# Side-chain swaps in a minibinder against a GH11 xylanase

The site on the GH11 domain of endo-1,4-beta-xylanase B from *Phanerodontia chrysosporium* posed a problem of polar recognition. Its strands and loops mixed amides, acids and glycines with a few aromatic rings, and polar groups must give up water to meet a partner. A helical minibinder of 67 residues was varied against this surface.

Target sequence: QSTPAGTGTNNGYFYSFWTDGGGSVTYNNGPAGEYSVTWSNADNFVAGKGWNPGSAQAISFTANYQPNGNSYLSVYGWSTNPLVEYYILEDFGTYNPAVSLTHKGTLTSDGATYDVYEGTRVNEPSIQGTATFNQYWSIRSSKRSSGTVTTANHFAAWKQLGLPLGTFNYQIVATEGYQSSGSSTVTVN

Starting binder sequence: QVLTPEQWKERDDAAAIKLYNKIKKEGYDSLTEQEQNRFFFLSRVSERPGEMSPEVRELFKEVKKLV

The two are predicted to dock like this:
Amino acid sequence: QSTPAGTGTNNGYFYSFWTDGGGSVTYNNGPAGEYSVTWSNADNFVAGKGWNPGSAQAISFTANYQPNGNSYLSVYGWSTNPLVEYYILEDFGTYNPAVSLTHKGTLTSDGATYDVYEGTRVNEPSIQGTATFNQYWSIRSSKRSSGTVTTANHFAAWKQLGLPLGTFNYQIVATEGYQSSGSSTVTVN
Amino acid sequence: QVLTPEQWKERDDAAAIKLYNKIKKEGYDSLTEQEQNRFFFLSRVSERPGEMSPEVRELFKEVKKLV
């Protein structure tokens, strides 16, 4: 049975399922830290399980990630003051967002090099409604659908590059789709 | 089943026209939260060359001024 769009708690994990209503997107909370999502010709959605508030914790995940088109698999979250949407991008479909972002530097973490980028959203949806805010991205040099993300390393590197986070809001291991189809089953440990 | 680029364009055009008509008739505040999210998504699409037909893009530009 599908979980409606919104936020909540399932099996002790925070979850968030946001969709703009385009196409068909079905999100299901599973056992423990598992969730699944299937989408067909979706416009934009972001969904997953994790924590609210987030922290500079190490996050382990495994996924059966099957995108068909533009999609991201990431540690995804928000901070306030400043309002920031952040991504630690572990896997993606047909579109690498780096092409539209400003490169800021690199870091090595969890056995891989990540490139760090900053983006900006103007009058876009956020956890505070329609707002203008910056995005911080770490993009892994090679795709993976399982592993451990030591978020403290990313947050520290971002701060050194002039990209500080504010107060942690939620932090999830998310599947995102953008004008695409696919399926994803993710377990957060 | 993945839509072709032309099918995506047709779907984006249709969604833009529907929102245009509702905003013109009932105002932006009549939109549900999800409809407002669709509006912002289509606003990004309308900014990119070739992703929305020219005539639909002009209608959408007009309604964006009302928001």

All structures were computed, and each binding outcome is a prediction from a modeled interface, not a measurement.

## 1. F40S

With F40S, the binder was predicted to bind about as before. In helix 2, its Phe40 had rested on target Pro125 and Thr130. Serine kept the Pro125 contact and hydrogen-bonded to Glu124 and the Asn123 backbone, which may have offset the lost ring. The starting design remained the current lead.

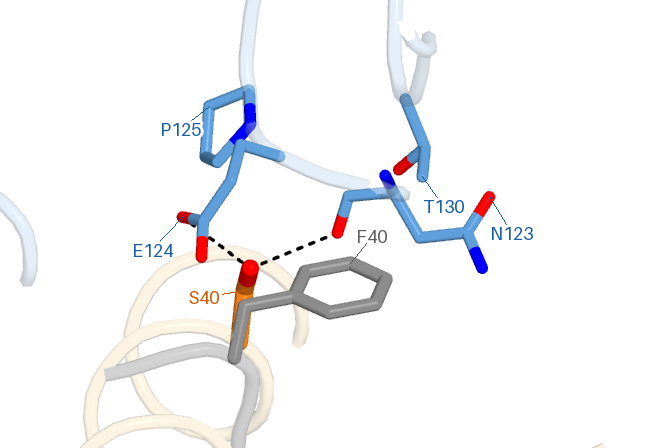
F40S beside target Asn123, Glu124, Pro125 and Thr130, with the old side chain gray, the new one orange and target residues blue. Here and below, any dashes link polar atoms that lie close in one sampled model; some don't hold up in repeat predictions, and the text doesn't count them.

## 2. F40H

Modeling marked F40H as probably neutral. Histidine preserved the packing against target Pro125 and Thr130 and added hydrogen bonds to Thr130 and the Asn123 backbone. Losses elsewhere, including the bond from binder Arg48 to target Tyr178, may have canceled these gains. The swap was not kept.

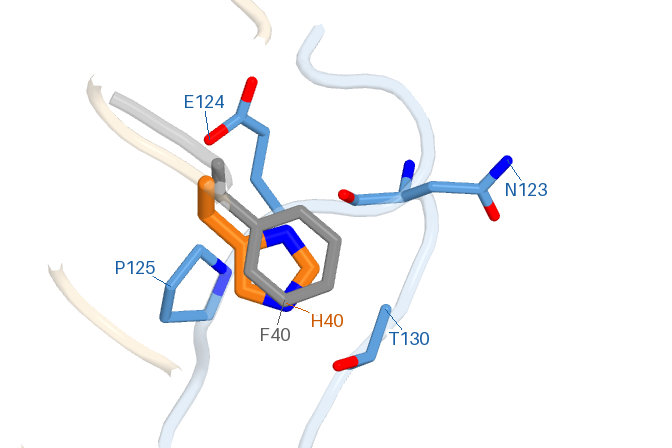
F40H beside target Asn123, Glu124, Pro125 and Thr130.

## 3. D12N + Q36K + E51A

The D12N + Q36K + E51A variant showed better predicted binding and became the current lead. In helix 1, binder Asp12 had hydrogen-bonded to target Gln179 while lying near the similarly charged Asp43. Asparagine kept the bond without the charge. Binder positions 36 and 51 had no stable target contact before or after, so relief of repulsion was the likeliest explanation, although no variant isolated it.

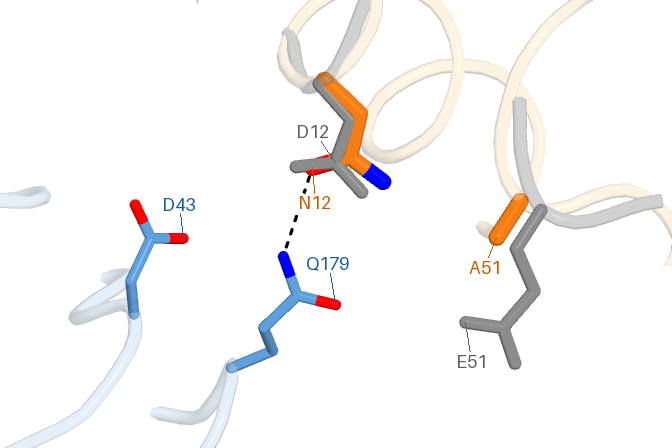
D12N and E51A, with target Asp43 and Gln179.

## 4. N21K + D29S

After N21K + D29S, the binder was expected to bind much as it had. Neither position, in helix 1 and a loop respectively, engaged the target with either side chain. The backbone hydrogen bond from binder Gln1 to target Asn41 disappeared at no evident cost. The current lead stood.

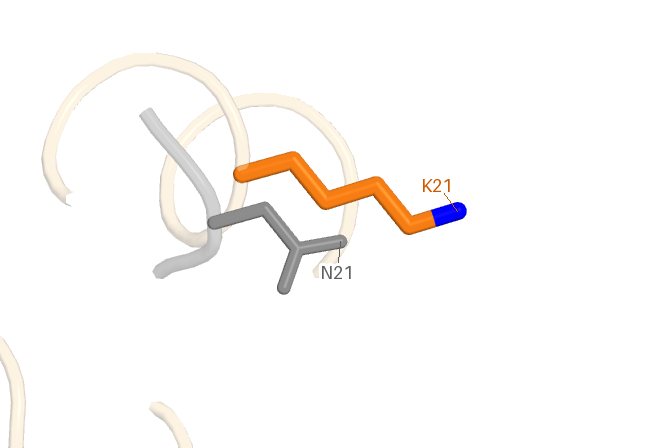
N21K, with no target residue close enough to draw.

## 5. R11T + R38Y

R11T + R38Y gave what was probably a far worse binder in the model, and was discarded. Binder Arg11 and Arg38 had converged from helices 1 and 2 to form salt bridges with target Asp43, and Arg11 had also bonded to the Asn41 backbone. The variant could not be placed reliably, plausibly because neither threonine nor tyrosine can balance a carboxylate's charge.

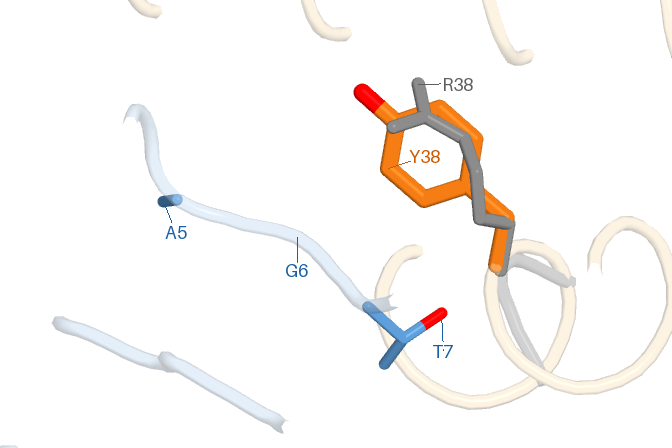
R38Y, overlaid in the variant's pose, with target Ala5, Gly6 and Thr7.

## 6. F40L

The F40L variant showed poorer predicted binding and was dropped. Whereas phenylalanine had covered target Pro125 and Thr130, leucine only grazed Asn123, and binder Arg11 lost its salt bridge to target Asp43. Since serine and histidine were tolerated, this spot may accept either a flat ring or a hydrogen-bonding group, and leucine offers neither.

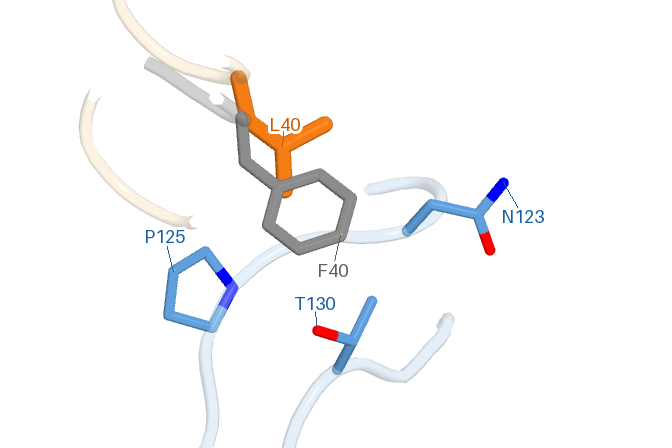
F40L beside target Asn123, Pro125 and Thr130.

## 7. V2L

Carrying V2L, the binder was predicted to bind far less readily. Its Val2, in the N-terminal loop, had lain against target Asn68, but with leucine no dependable arrangement emerged. A short, beta-branched side chain may fit better here, although that contact hardly explained so large an effect. Valine was retained.

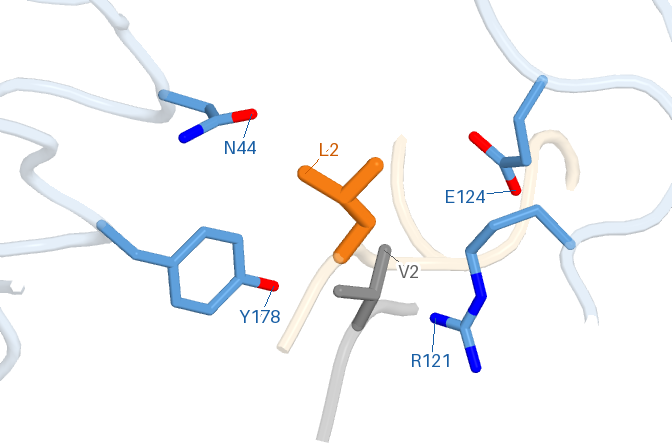
V2L, overlaid in the variant's pose, with target Asn44, Arg121, Glu124 and Tyr178.

## 8. K9P

K9P was modeled as probably a better binder and was carried forward. Neither lysine nor proline at this helix 1 position held a target contact. Nearby, binder Leu3 gained a backbone hydrogen bond to target Asn41, while binder Val2 left target Asn68. Proline restricts the backbone and may have repositioned the N-terminal segment.

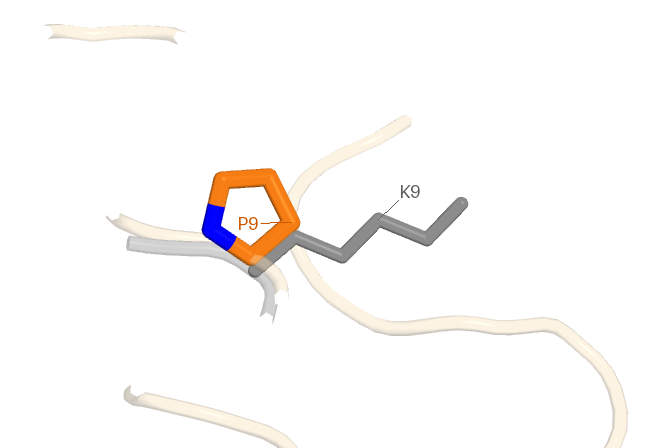
K9P, with no target residue within drawing range.

## 9. V2N + W8Y + F40D

The V2N + W8Y + F40D variant showed much poorer computed binding and was rejected. In the current lead, Val2 touched target Ser181, Trp8 lay on target Asn41 and Gln179, and Phe40 met target Pro125 and Thr130. The new complex was too uncertain to interpret. Reduced nonpolar surface or an added acid near target Glu124 could each have contributed.

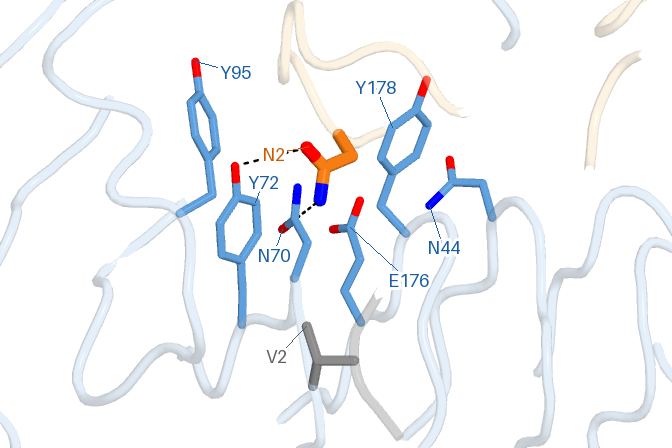
V2N, overlaid in the variant's pose, with target residues including Asn44, Tyr72 and Tyr178.

## 10. W8K + R11Y + R44Y

With W8K + R11Y + R44Y, the binder was expected to bind far less readily, so the current lead stayed. The swaps removed the binder's Trp8 ring and the charges that had paired its Arg11 and Arg44 with target Asp43 and Glu124, respectively. No trustworthy binding geometry remained, and lost packing could not be separated from lost charge pairing.

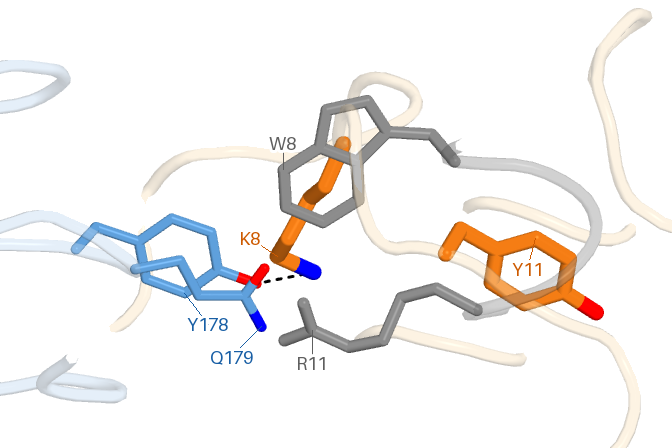
W8K and R11Y, overlaid in the variant's pose, with target Tyr178 and Gln179.

## 11. F40A + V45I

The prediction for F40A + V45I was a probably much weaker binder, which was set aside. Alanine lacked both the ring that had met target Pro125 and Thr130 and the hydroxyl of the tolerated serine. Isoleucine enlarged binder Val45, which had only brushed target Tyr178 and Gln179 from helix 2. Either swap could have caused the failure to settle on the target.

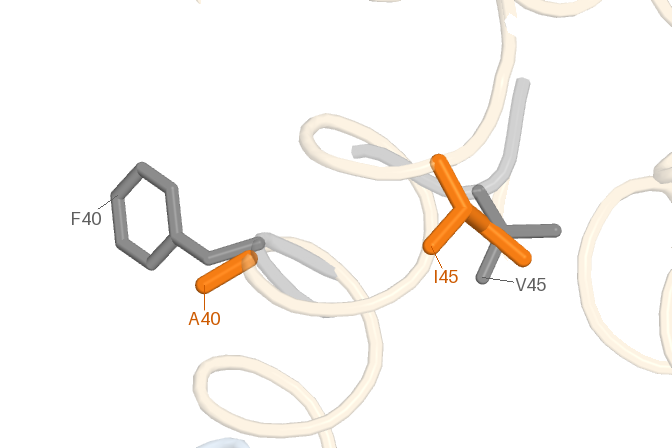
F40A and V45I, overlaid in the variant's pose, with no target residue drawn.

## 12. Q1H + L3S + W8N

The Q1H + L3S + W8N variant showed far poorer predicted binding and was not adopted. Binder Gln1, Leu3 and Trp8 had clustered around target Asn41, through backbone hydrogen bonds from the first two and packing from the last two. Small polar replacements for leucine and tryptophan may have undone this cluster, but the variant's placement was too doubtful to tell.

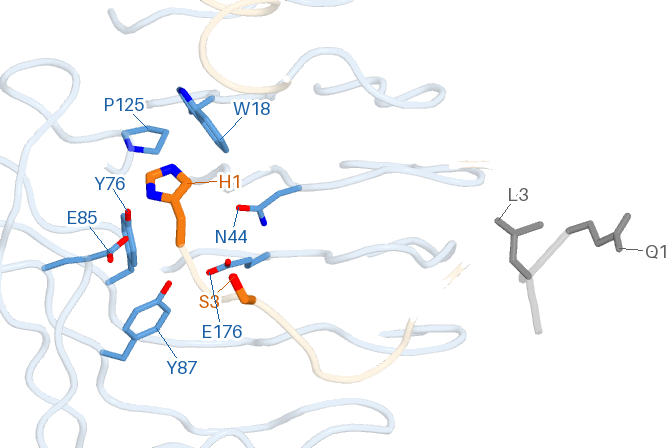
Q1H and L3S, overlaid in the variant's pose, with target residues including Trp18, Tyr76 and Glu85.

## 13. D13N + V63I

After D13N + V63I, the binder was predicted to bind more readily and became the current lead. Neither position, in helices 1 and 3, had a lasting target contact before or after, and binder Phe40 lost its packing on target Pro125. The contacts did not explain the gain. Removing an acid might suit a site bearing several carboxylates, although variant 4 had also removed one without benefit.

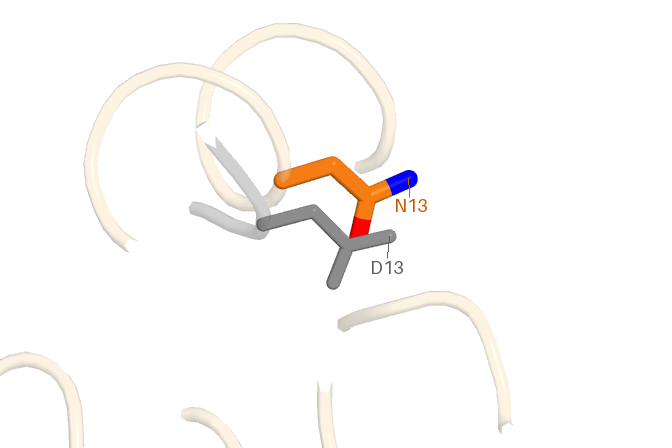
D13N, with no target residue near enough to show.

## 14. L3N + Q34R + N37M

L3N + Q34R + N37M was computed to be probably a far worse binder and was not kept. The binder shifted, and its residue 3 exchanged target Asn41 for a hydrogen bond to Arg121. In helix 2, Gln34 had leaned on target Thr19 and Asp20, whereas arginine bonded to the Gly21 and Gly23 backbones. Binder Met37 touched target Thr19 and Asp20 but lacked asparagine's contacts with Trp18 and Pro125. The new hydrogen bonds apparently did not compensate for the original fit.

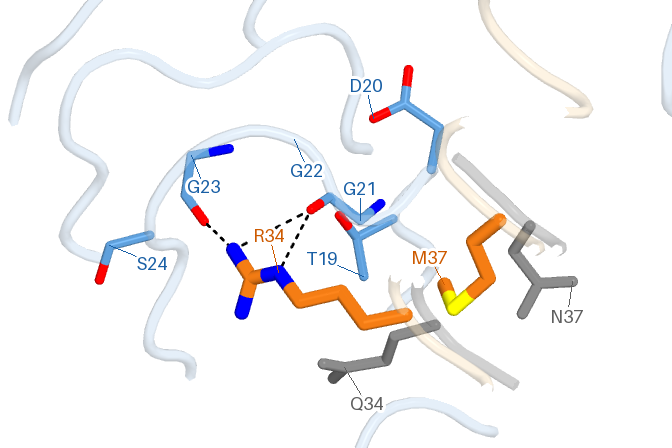
Q34R and N37M, overlaid in the variant's pose, with target Thr19 through Ser24.

## 15. V2N + R38Q

The V2N + R38Q variant showed much poorer modeled binding, leaving the current lead in place. Binder Val2 had contacted target Ser181, while binder Arg38 had lain along target Asp20 and Gly22 and paired with Asp43. No credible complex was obtained. Glutamine cannot form that salt bridge, but position 2 had been sensitive on its own, so neither swap could be singled out.

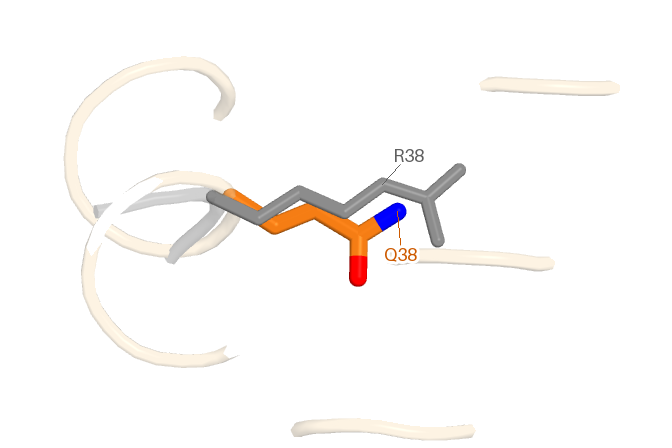
R38Q, overlaid in the variant's pose, with no target residue drawn.

## The resulting design and the target's preferences

The best design overall was variant 13, which carried K9P + D12N + D13N + Q36K + E51A + V63I. It was predicted to bind far better than the start, with a confidently modeled interface.

Final binder sequence: QVLTPEQWPERNNAAAIKLYNKIKKEGYDSLTEQEKNRFFFLSRVSERPGAMSPEVRELFKEIKKLV

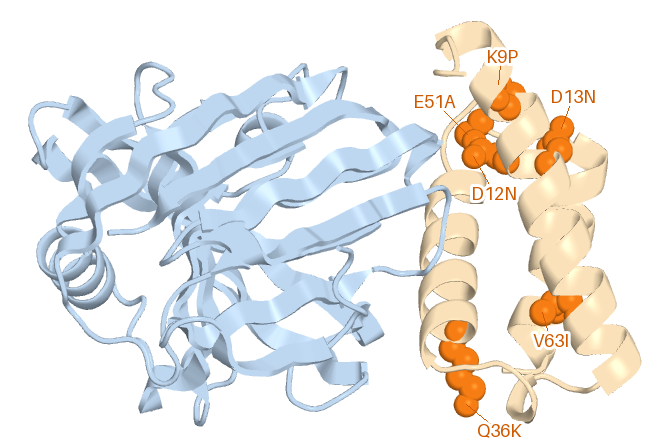
The final complex, with the target pale blue, the binder pale orange and side chains that differ from the start as orange spheres.

The predictions favored positive side chains facing the target's acids: binder Arg11 and Arg38 at Asp43, and binder Arg44 at Glu124. At binder position 12, they appeared to prefer a neutral amide that bonded to target Gln179 without repelling Asp43.

They also favored keeping the binder's compact Val2, along with nonpolar Leu3 and aromatic Trp8 around target Asn41. In helix 2, Gln34 and Asn37 covered the target's Trp18 to Asp20 stretch, and Phe41, which was never varied, lay on target Asp43, Asn44, Tyr178 and Gln179. Binder position 40 accepted phenylalanine, histidine or serine.

The clearest swaps to avoid were leucine at binder position 2 or 40. Combinations that removed interface arginines or replaced Leu3 or Trp8 were also disfavored, although individual contributions were unresolved. The predicted gains came from variants that preserved these anchors while removing acids or, with Pro9, altering a residue outside the contact surface.